# Shaping a minibinder against a DUF4873 domain

The starting design is a 94-residue minibinder that sits across a loop and several strands of its target, a DUF4873 domain-containing protein from Nocardiaceae.

Target sequence: MTDFTDEHDEPTGYRGPAHVTVGQHPAVIVDVELSGNFEPISGRFVWRGRVRELTHALGGGVDVSAGTELAVATPDGSGVARVSGTDLWGSHMVDGVTRPPFPMRDDLENTDGLL

Starting binder sequence: ESLFERRMRRFEELYERLKEEMRKYDPDDYEKVGEAMIAFLARELGISEEEVKRAFIETLKDEPYLFYVKPNGALAIEGITREQLERVFFRLLQ

Structure prediction before any mutation:
Amino acid sequence: MTDFTDEHDEPTGYRGPAHVTVGQHPAVIVDVELSGNFEPISGRFVWRGRVRELTHALGGGVDVSAGTELAVATPDGSGVARVSGTDLWGSHMVDGVTRPPFPMRDDLENTDGLL
Amino acid sequence: ESLFERRMRRFEELYERLKEEMRKYDPDDYEKVGEAMIAFLARELGISEEEVKRAFIETLKDEPYLFYVKPNGALAIEGITREQLERVFFRLLQ
Repeated sequence: MTDFTDEHDEPTGYRGPAHVTVGQHPAVIVDVELSGNFEPISGRFVWRGRVRELTHALGGGVDVSAGTELAVATPDGSGVARVSGTDLWGSHMVDGVTRPPFPMRDDLENTDGLL
Repeated sequence: ESLFERRMRRFEELYERLKEEMRKYDPDDYEKVGEAMIAFLARELGISEEEVKRAFIETLKDEPYLFYVKPNGALAIEGITREQLERVFFRLLQ
């Protein structure tokens, strides 16, 4: 039985703390907001997100510009994302490079009901 | 000062004011972010909101998950970087 009550409640993703590693620097713990969807035409899972307060967590001496790859580890897994830039609030926007650091909804079946 | 340098300085000043304006909005409230950003740009540049929306769509057409157009025609913005906004701004100055 499907118990979805709000179409906004069902993003495939992860929201919470993650260990983020930039290059050779020690990992830092920051809040992330990650989401993704299976893209039917490409046949790939496409994910993206927002990484909050990364510059502050790194202490200001680390360049995190567009193109920088971040290793992202959550309780559910790990993956790599690439920085696309910063938003108006100073968070780093990222695009997924590898499989996501969270379980894809309905991995084996690839569908779960259209949300 | 060249035309490019003048435009870049104008963008830098506008971007800083936009950042301040947007501090009161939740980045996850895509509809309010879109509404506020479009209204701000339209007001500051003296053009219609429709013109601003068109510039977003045309400039960023190859990045399909940045925004969506609601049934009522409003633009909800899921995320936009400084460089993406710079490109929209420079299109609007043509």

From the binder's first helix, Tyr15, Leu18, Lys19 and Met22 gather around the target's loop residue Leu88. The binder's Met22, Pro27 and Val33 lie against neighboring Trp89, which hydrogen-bonds to the backbone of Met22 and Tyr25. Binder Asp28 forms salt bridges with the target's Arg15, Arg50 and Arg52, close to its like-charged Glu33. Further along, binder Thr81 rests on target Gly85 and Met93, and binder Arg82 pairs backbone to backbone with target Thr86.

All structures and outcomes here are computational predictions, and no effect on binding has been measured experimentally. Each trial makes replacements in the binder and is compared with the best design so far.

## The Leu88–Trp89 loop and its surroundings

Trial 1, M22L/I80F, scores far below the starting design and cannot be placed reliably on the target. Met22 touches both Leu88 and Trp89, while Ile80, in a binder loop, only grazes target residues 86 to 88. A branched leucine may fit less well than flexible methionine, or phenylalanine may crowd the target.

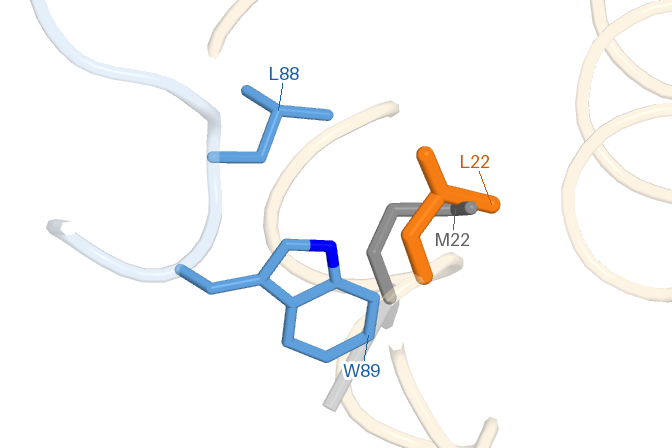
M22L beside target Leu88 and Trp89, with the old side chain gray, the new one orange and target residues blue. Dashes in these pictures mark polar contacts in a single prediction; the text goes by what most predictions agree on, which may be fewer bonds.

Trial 2, Y15I/E83F, brings a large predicted loss and an uncertain placement. Glu83, in the binder's fourth helix, has no lasting target contact, so suspicion falls on removing Tyr15's broad ring from target Leu88, although the pair cannot be separated.

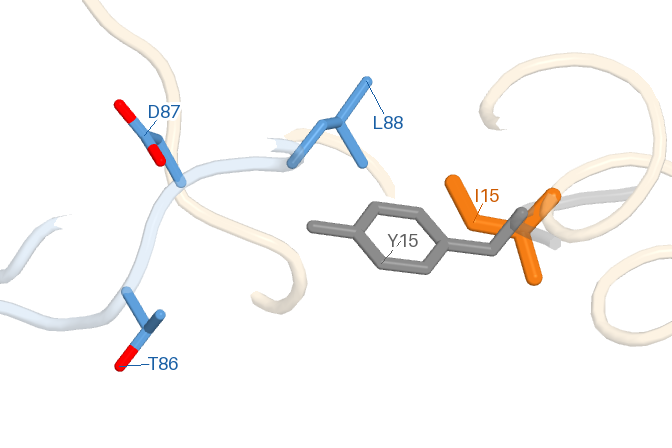
Y15I with target Thr86, Asp87 and Leu88.

Trial 3, Y65V/E78Q, scores level with the start and is not kept. Both positions lie in binder loops. Tyr65 brushes the target's Glu39 and Arg48, whereas valine brushes Ser35. Gln78 gains a backbone hydrogen bond to target Arg50, with no net benefit.

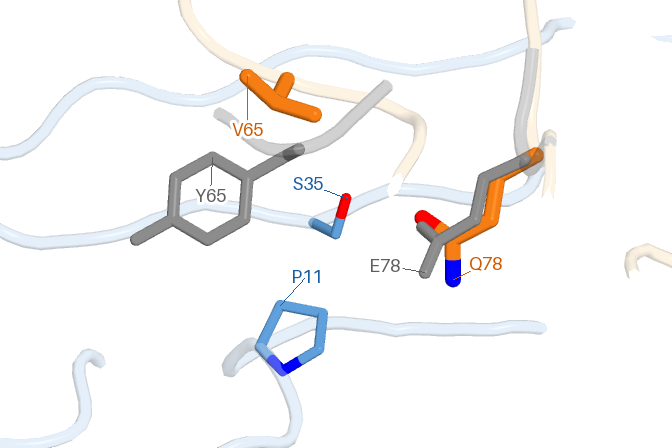
E78Q and Y65V near target Pro11 and Ser35, with the old binder laid onto the new pose.

Trial 4, L18K/L85F, falls far below the start, with no dependable binding arrangement. Lysine brings charge to where Leu18 meets the target's nonpolar Leu88, a plausible cost. Phenylalanine also adds bulk where the binder's Leu85 lightly touches that residue.

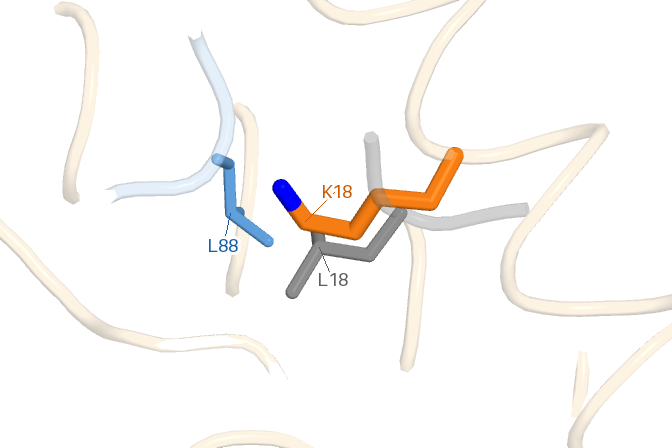
L18K next to target Leu88.

## The arginine cluster and the binder's loops

Trial 5, D28Y/Y65H, gives a predicted loss. Tyr28 lies against the target's Glu33 and Arg50 but gives up aspartate's salt bridges. His65 settles against target Arg48, yet these nonionic contacts apparently cannot make up for the missing charge.

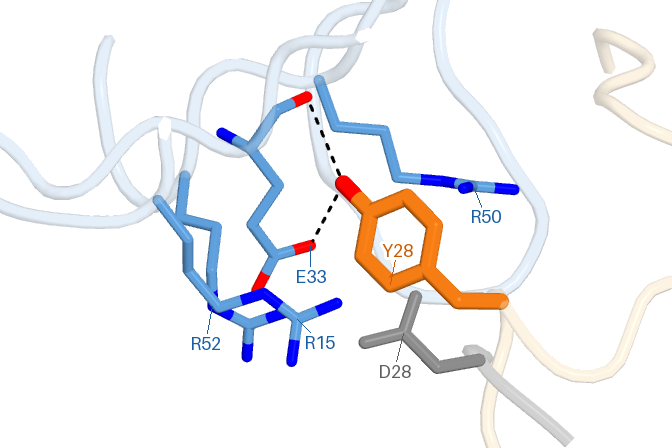
D28Y among target Arg15, Glu33, Arg50 and Arg52.

Trial 6, F11L/V69R, leaves the score essentially unchanged and is set aside. Neither position, in the binder's first helix and first strand respectively, engages the target steadily before or after replacement.

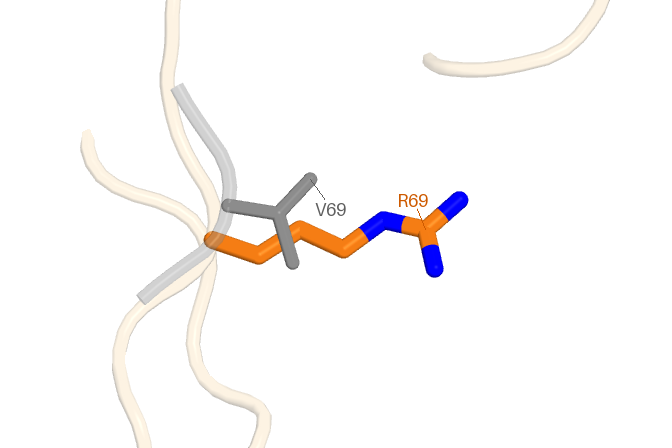
V69R, with no target residue close enough to be drawn.

Trial 7, Y25L/L85M, scores below the start. Leu25 only skims target Trp89, without Tyr25's backbone hydrogen bond, and Met85 loses a faint contact with target Leu88. Since the lost bond belongs to the main chain, tyrosine may help hold the binder's loop in position.

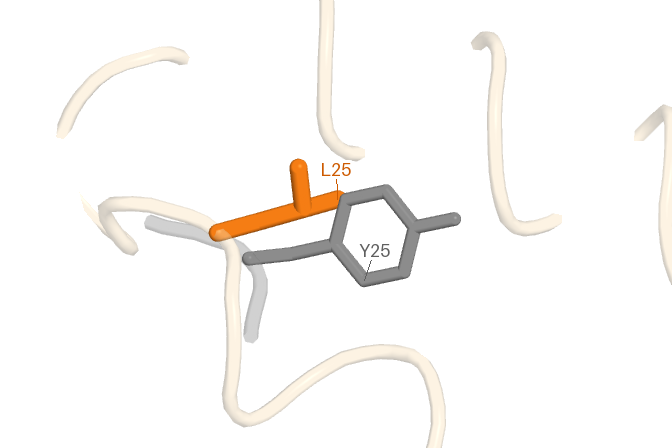
Y25L, with no target residue near enough to show.

With D28W/Y65R, trial 8 shows a large predicted loss, and the binder's position becomes unclear. Tryptophan puts a bulky, neutral ring in place of the acid facing the target's arginines, while Arg65 may be repelled by target Arg48.

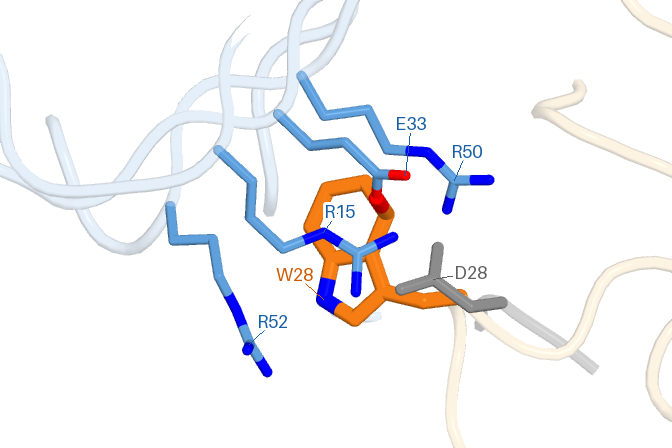
D28W with target Arg15, Glu33, Arg50 and Arg52.

Trial 9, D28N/T81L, also scores below the start. Asn28 hydrogen-bonds to the target's Glu33 and Arg50 but forms no salt bridges, and Leu81 adds target Ser84 to its contacts with Gly85 and Met93. Asparagine is close to aspartate in shape, so the result suggests that charge matters, though Leu81 may share the cost.

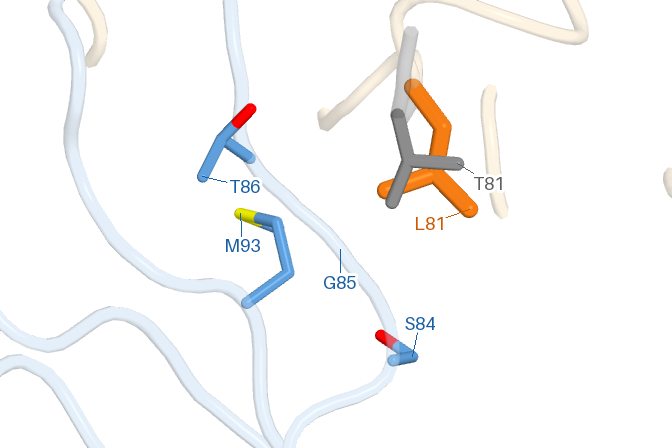
T81L against target Ser84, Gly85, Thr86 and Met93.

## The binder's helices and adjoining loops

Trial 10, L18Y/R23E, scores far below the start and yields no trustworthy complex. Tyrosine may be too large for Leu18's place against target Leu88. Glu23 simultaneously reverses the charge of a first-helix residue at the fringe of target Trp89.

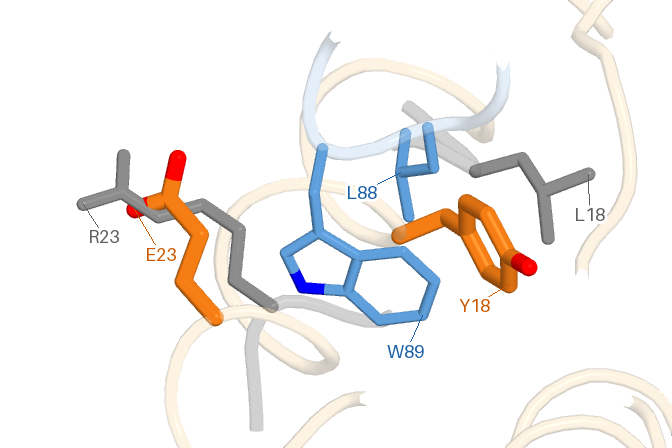
L18Y and R23E near target Leu88 and Trp89.

Trial 11, K19L/G79L, produces a large predicted loss, with the placement unresolved. Lys19 lies along target Leu88, presumably through its hydrocarbon stem. Gly79 passes close to the target's Arg50 and Met93, where a leucine could clash or restrict the binder's loop.

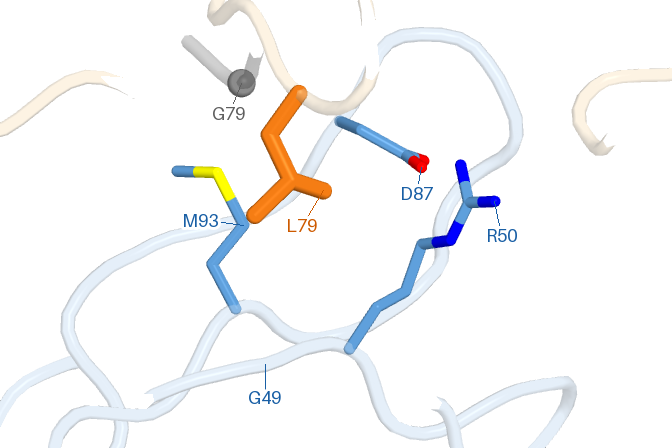
G79L with target Gly49, Arg50, Asp87 and Met93.

Trial 12, Y65F/R82P, lands far below the start, again without a reliable arrangement. Phe65 removes only a hydroxyl from a lightly engaged residue. Proline is the likelier cause, since it lacks an amide hydrogen and could disrupt the backbone pairing of position 82 with target Thr86.

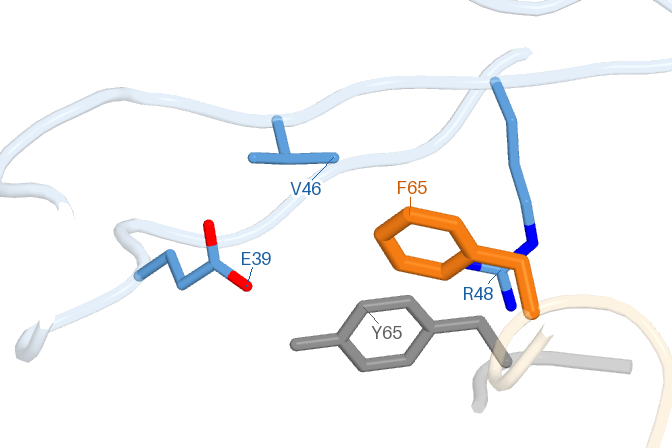
Y65F near target Glu39, Val46 and Arg48, with the variant laid onto the earlier design's pose.

Trial 13, L14V/E86R, scores above the start and becomes the best design so far. These positions, in the binder's first and fourth helices, have no steady contact with the target in either form, so the contacts do not explain the gain.

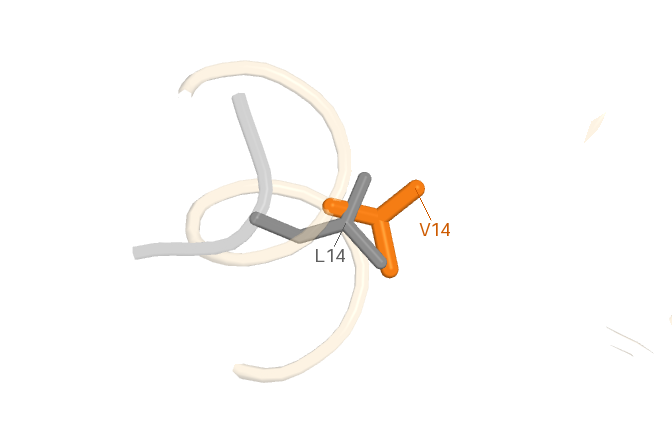
L14V, with no target residue within drawing range.

Trial 14, L18R/D28R, is a large predicted loss against that new design, and no convincing placement emerges. Arg18 brings charge to the target's Leu88, while Arg28 exchanges the salt bridges for likely repulsion from Arg15, Arg50 and Arg52. Either could be enough.

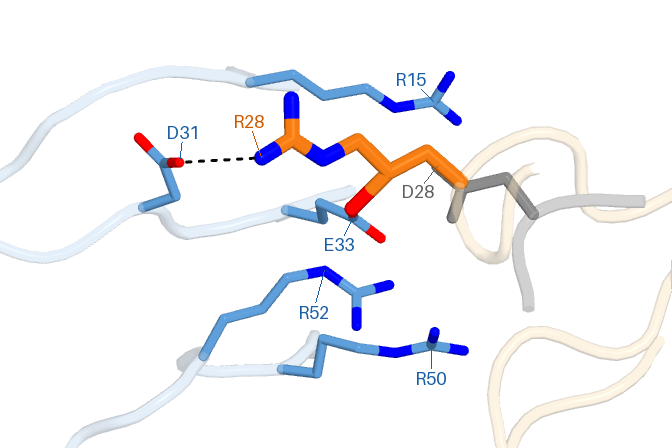
D28R among target Arg15, Asp31, Glu33, Arg50 and Arg52.

## The strand surface around Arg48 and Arg50

Trial 15, L66V/E78L, gives a predicted gain, and both replacements are carried forward. Val66 now grazes target Arg48, and Leu78 keeps the backbone hydrogen bond to Arg50 that Glu78 makes in the preceding design. Nearby, binder Pro64 gains contact with target Val46, while binder Tyr65 meets Gly36 and hydrogen-bonds to the backbone of Asn37. The benefit may come from this loop settling more closely onto the strands.

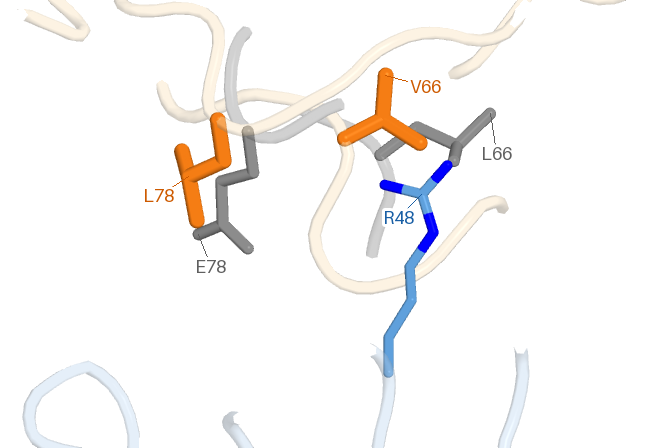
E78L and L66V with target Arg48.

Trial 16, D26W/V66Y, scores far below the best design so far and leaves the complex ill-defined. Trp26 removes an acid from a binder loop near target Arg52. Tyr66 puts a large ring where valine just reaches target Arg48, and might unseat the surrounding loop.

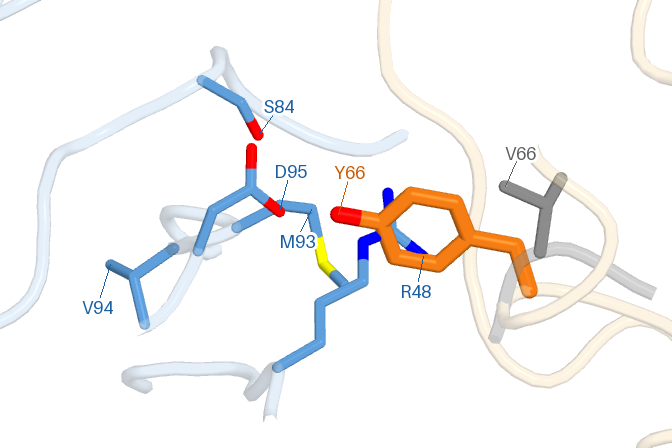
V66Y near target Arg48, Ser84, Met93, Val94 and Asp95, with the variant laid onto the earlier design's pose.

For L18Y/I80K, in trial 17, the predicted loss is large and the placement unreliable. Tyrosine again displaces the leucine facing target Leu88, and Lys80 brings positive charge near target Arg48. Every variant tried at position 18 fares poorly, though always with a second replacement.

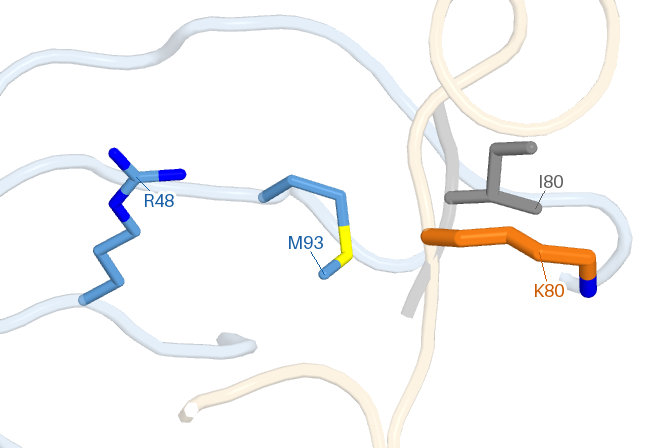
I80K beside target Arg48 and Met93.

Trial 18, I80V/R82H, scores above the best design so far and takes its place. Val80 retains light contact with the target's Arg48 and residues 86 to 88, and His82 preserves the backbone pairing with Thr86. Elsewhere, binder Asp26 gains a salt bridge to Arg52 and Asp28 comes against Glu33. The smaller side chains may allow a better seating, but neither can be credited alone.

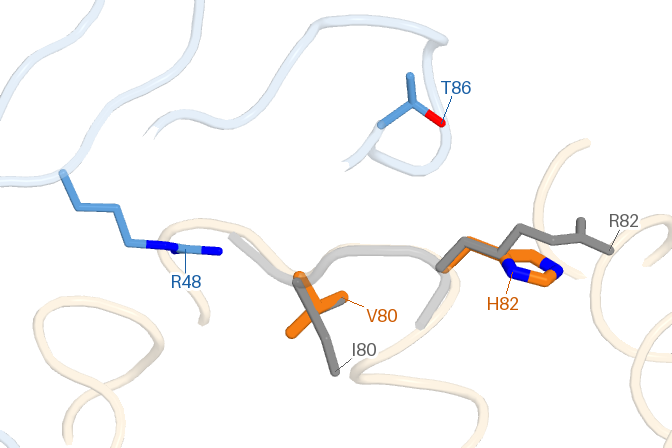
I80V and R82H with target Arg48 and Thr86.

Trial 19, K70L/L78Y, brings a large predicted loss. Position 70, in the binder's first strand, makes no steady target contact. Tyr78 keeps the bond to target Arg50 and adds one to the backbone of Glu33. However, the binder's Asp26, Pro64 and Tyr65 lose their contacts with Arg52, Val46 and Ser35 respectively, suggesting that the ring is accommodated at the expense of the wider interface.

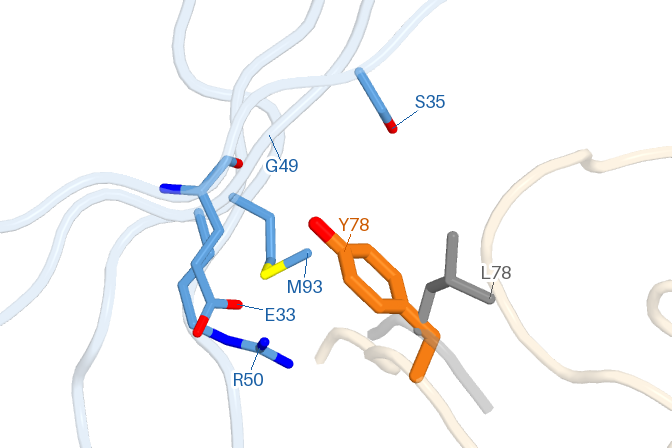
L78Y with target Glu33, Ser35, Gly49, Arg50 and Met93.

## The interface as a whole

The best design overall comes from trial 18 and carries L14V/L66V/E78L/I80V/R82H/E86R. It scores far above the start, and its interface is modeled with confidence.

Final binder sequence: ESLFERRMRRFEEVYERLKEEMRKYDPDDYEKVGEAMIAFLARELGISEEEVKRAFIETLKDEPYVFYVKPNGALAILGVTHEQLRRVFFRLLQ

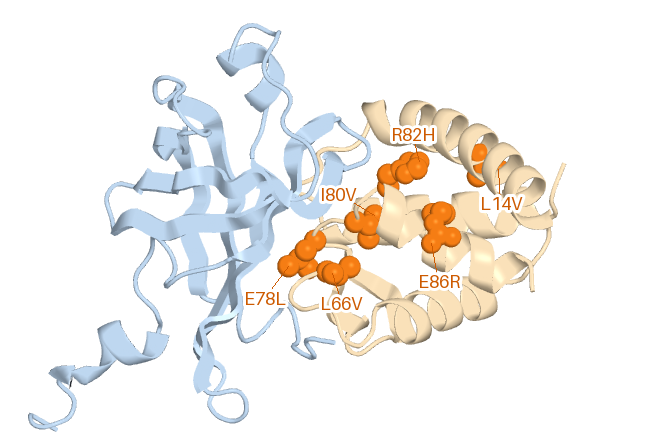
The final complex, with the target pale blue, the binder pale orange and side chains that differ from the start as orange spheres.

Because the replacements come in pairs, what this target wants from a binder must be inferred. Around its Leu88 and Trp89, the predictions favor keeping the binder's Tyr15, Leu18, Lys19, Met22 and Tyr25, with Pro27, Val33 and Met37 completing a largely nonpolar surface. Charged or aromatic residues at position 18 are best avoided. Facing the target's Arg15, Arg50 and Arg52, the predictions favor aspartate at 28, supported by Asp26, over neutral or positive side chains.

Along the strands, the favored binder lays Tyr65 across target residues that include Ser35, Gly36 and Val46 to Arg48, although valine is tolerated at 65 before that contact develops. Backbone hydrogen bonds link binder positions 78, 79 and 82 to the target's Arg50, Arg48 and Thr86, with Thr81 resting against Met93. Here the predictions favor modest side chains, namely Val66, Leu78, Gly79 and Val80, together with His82, and they argue against large rings at 66, 78 or 80, lysine at 80 and proline at 82.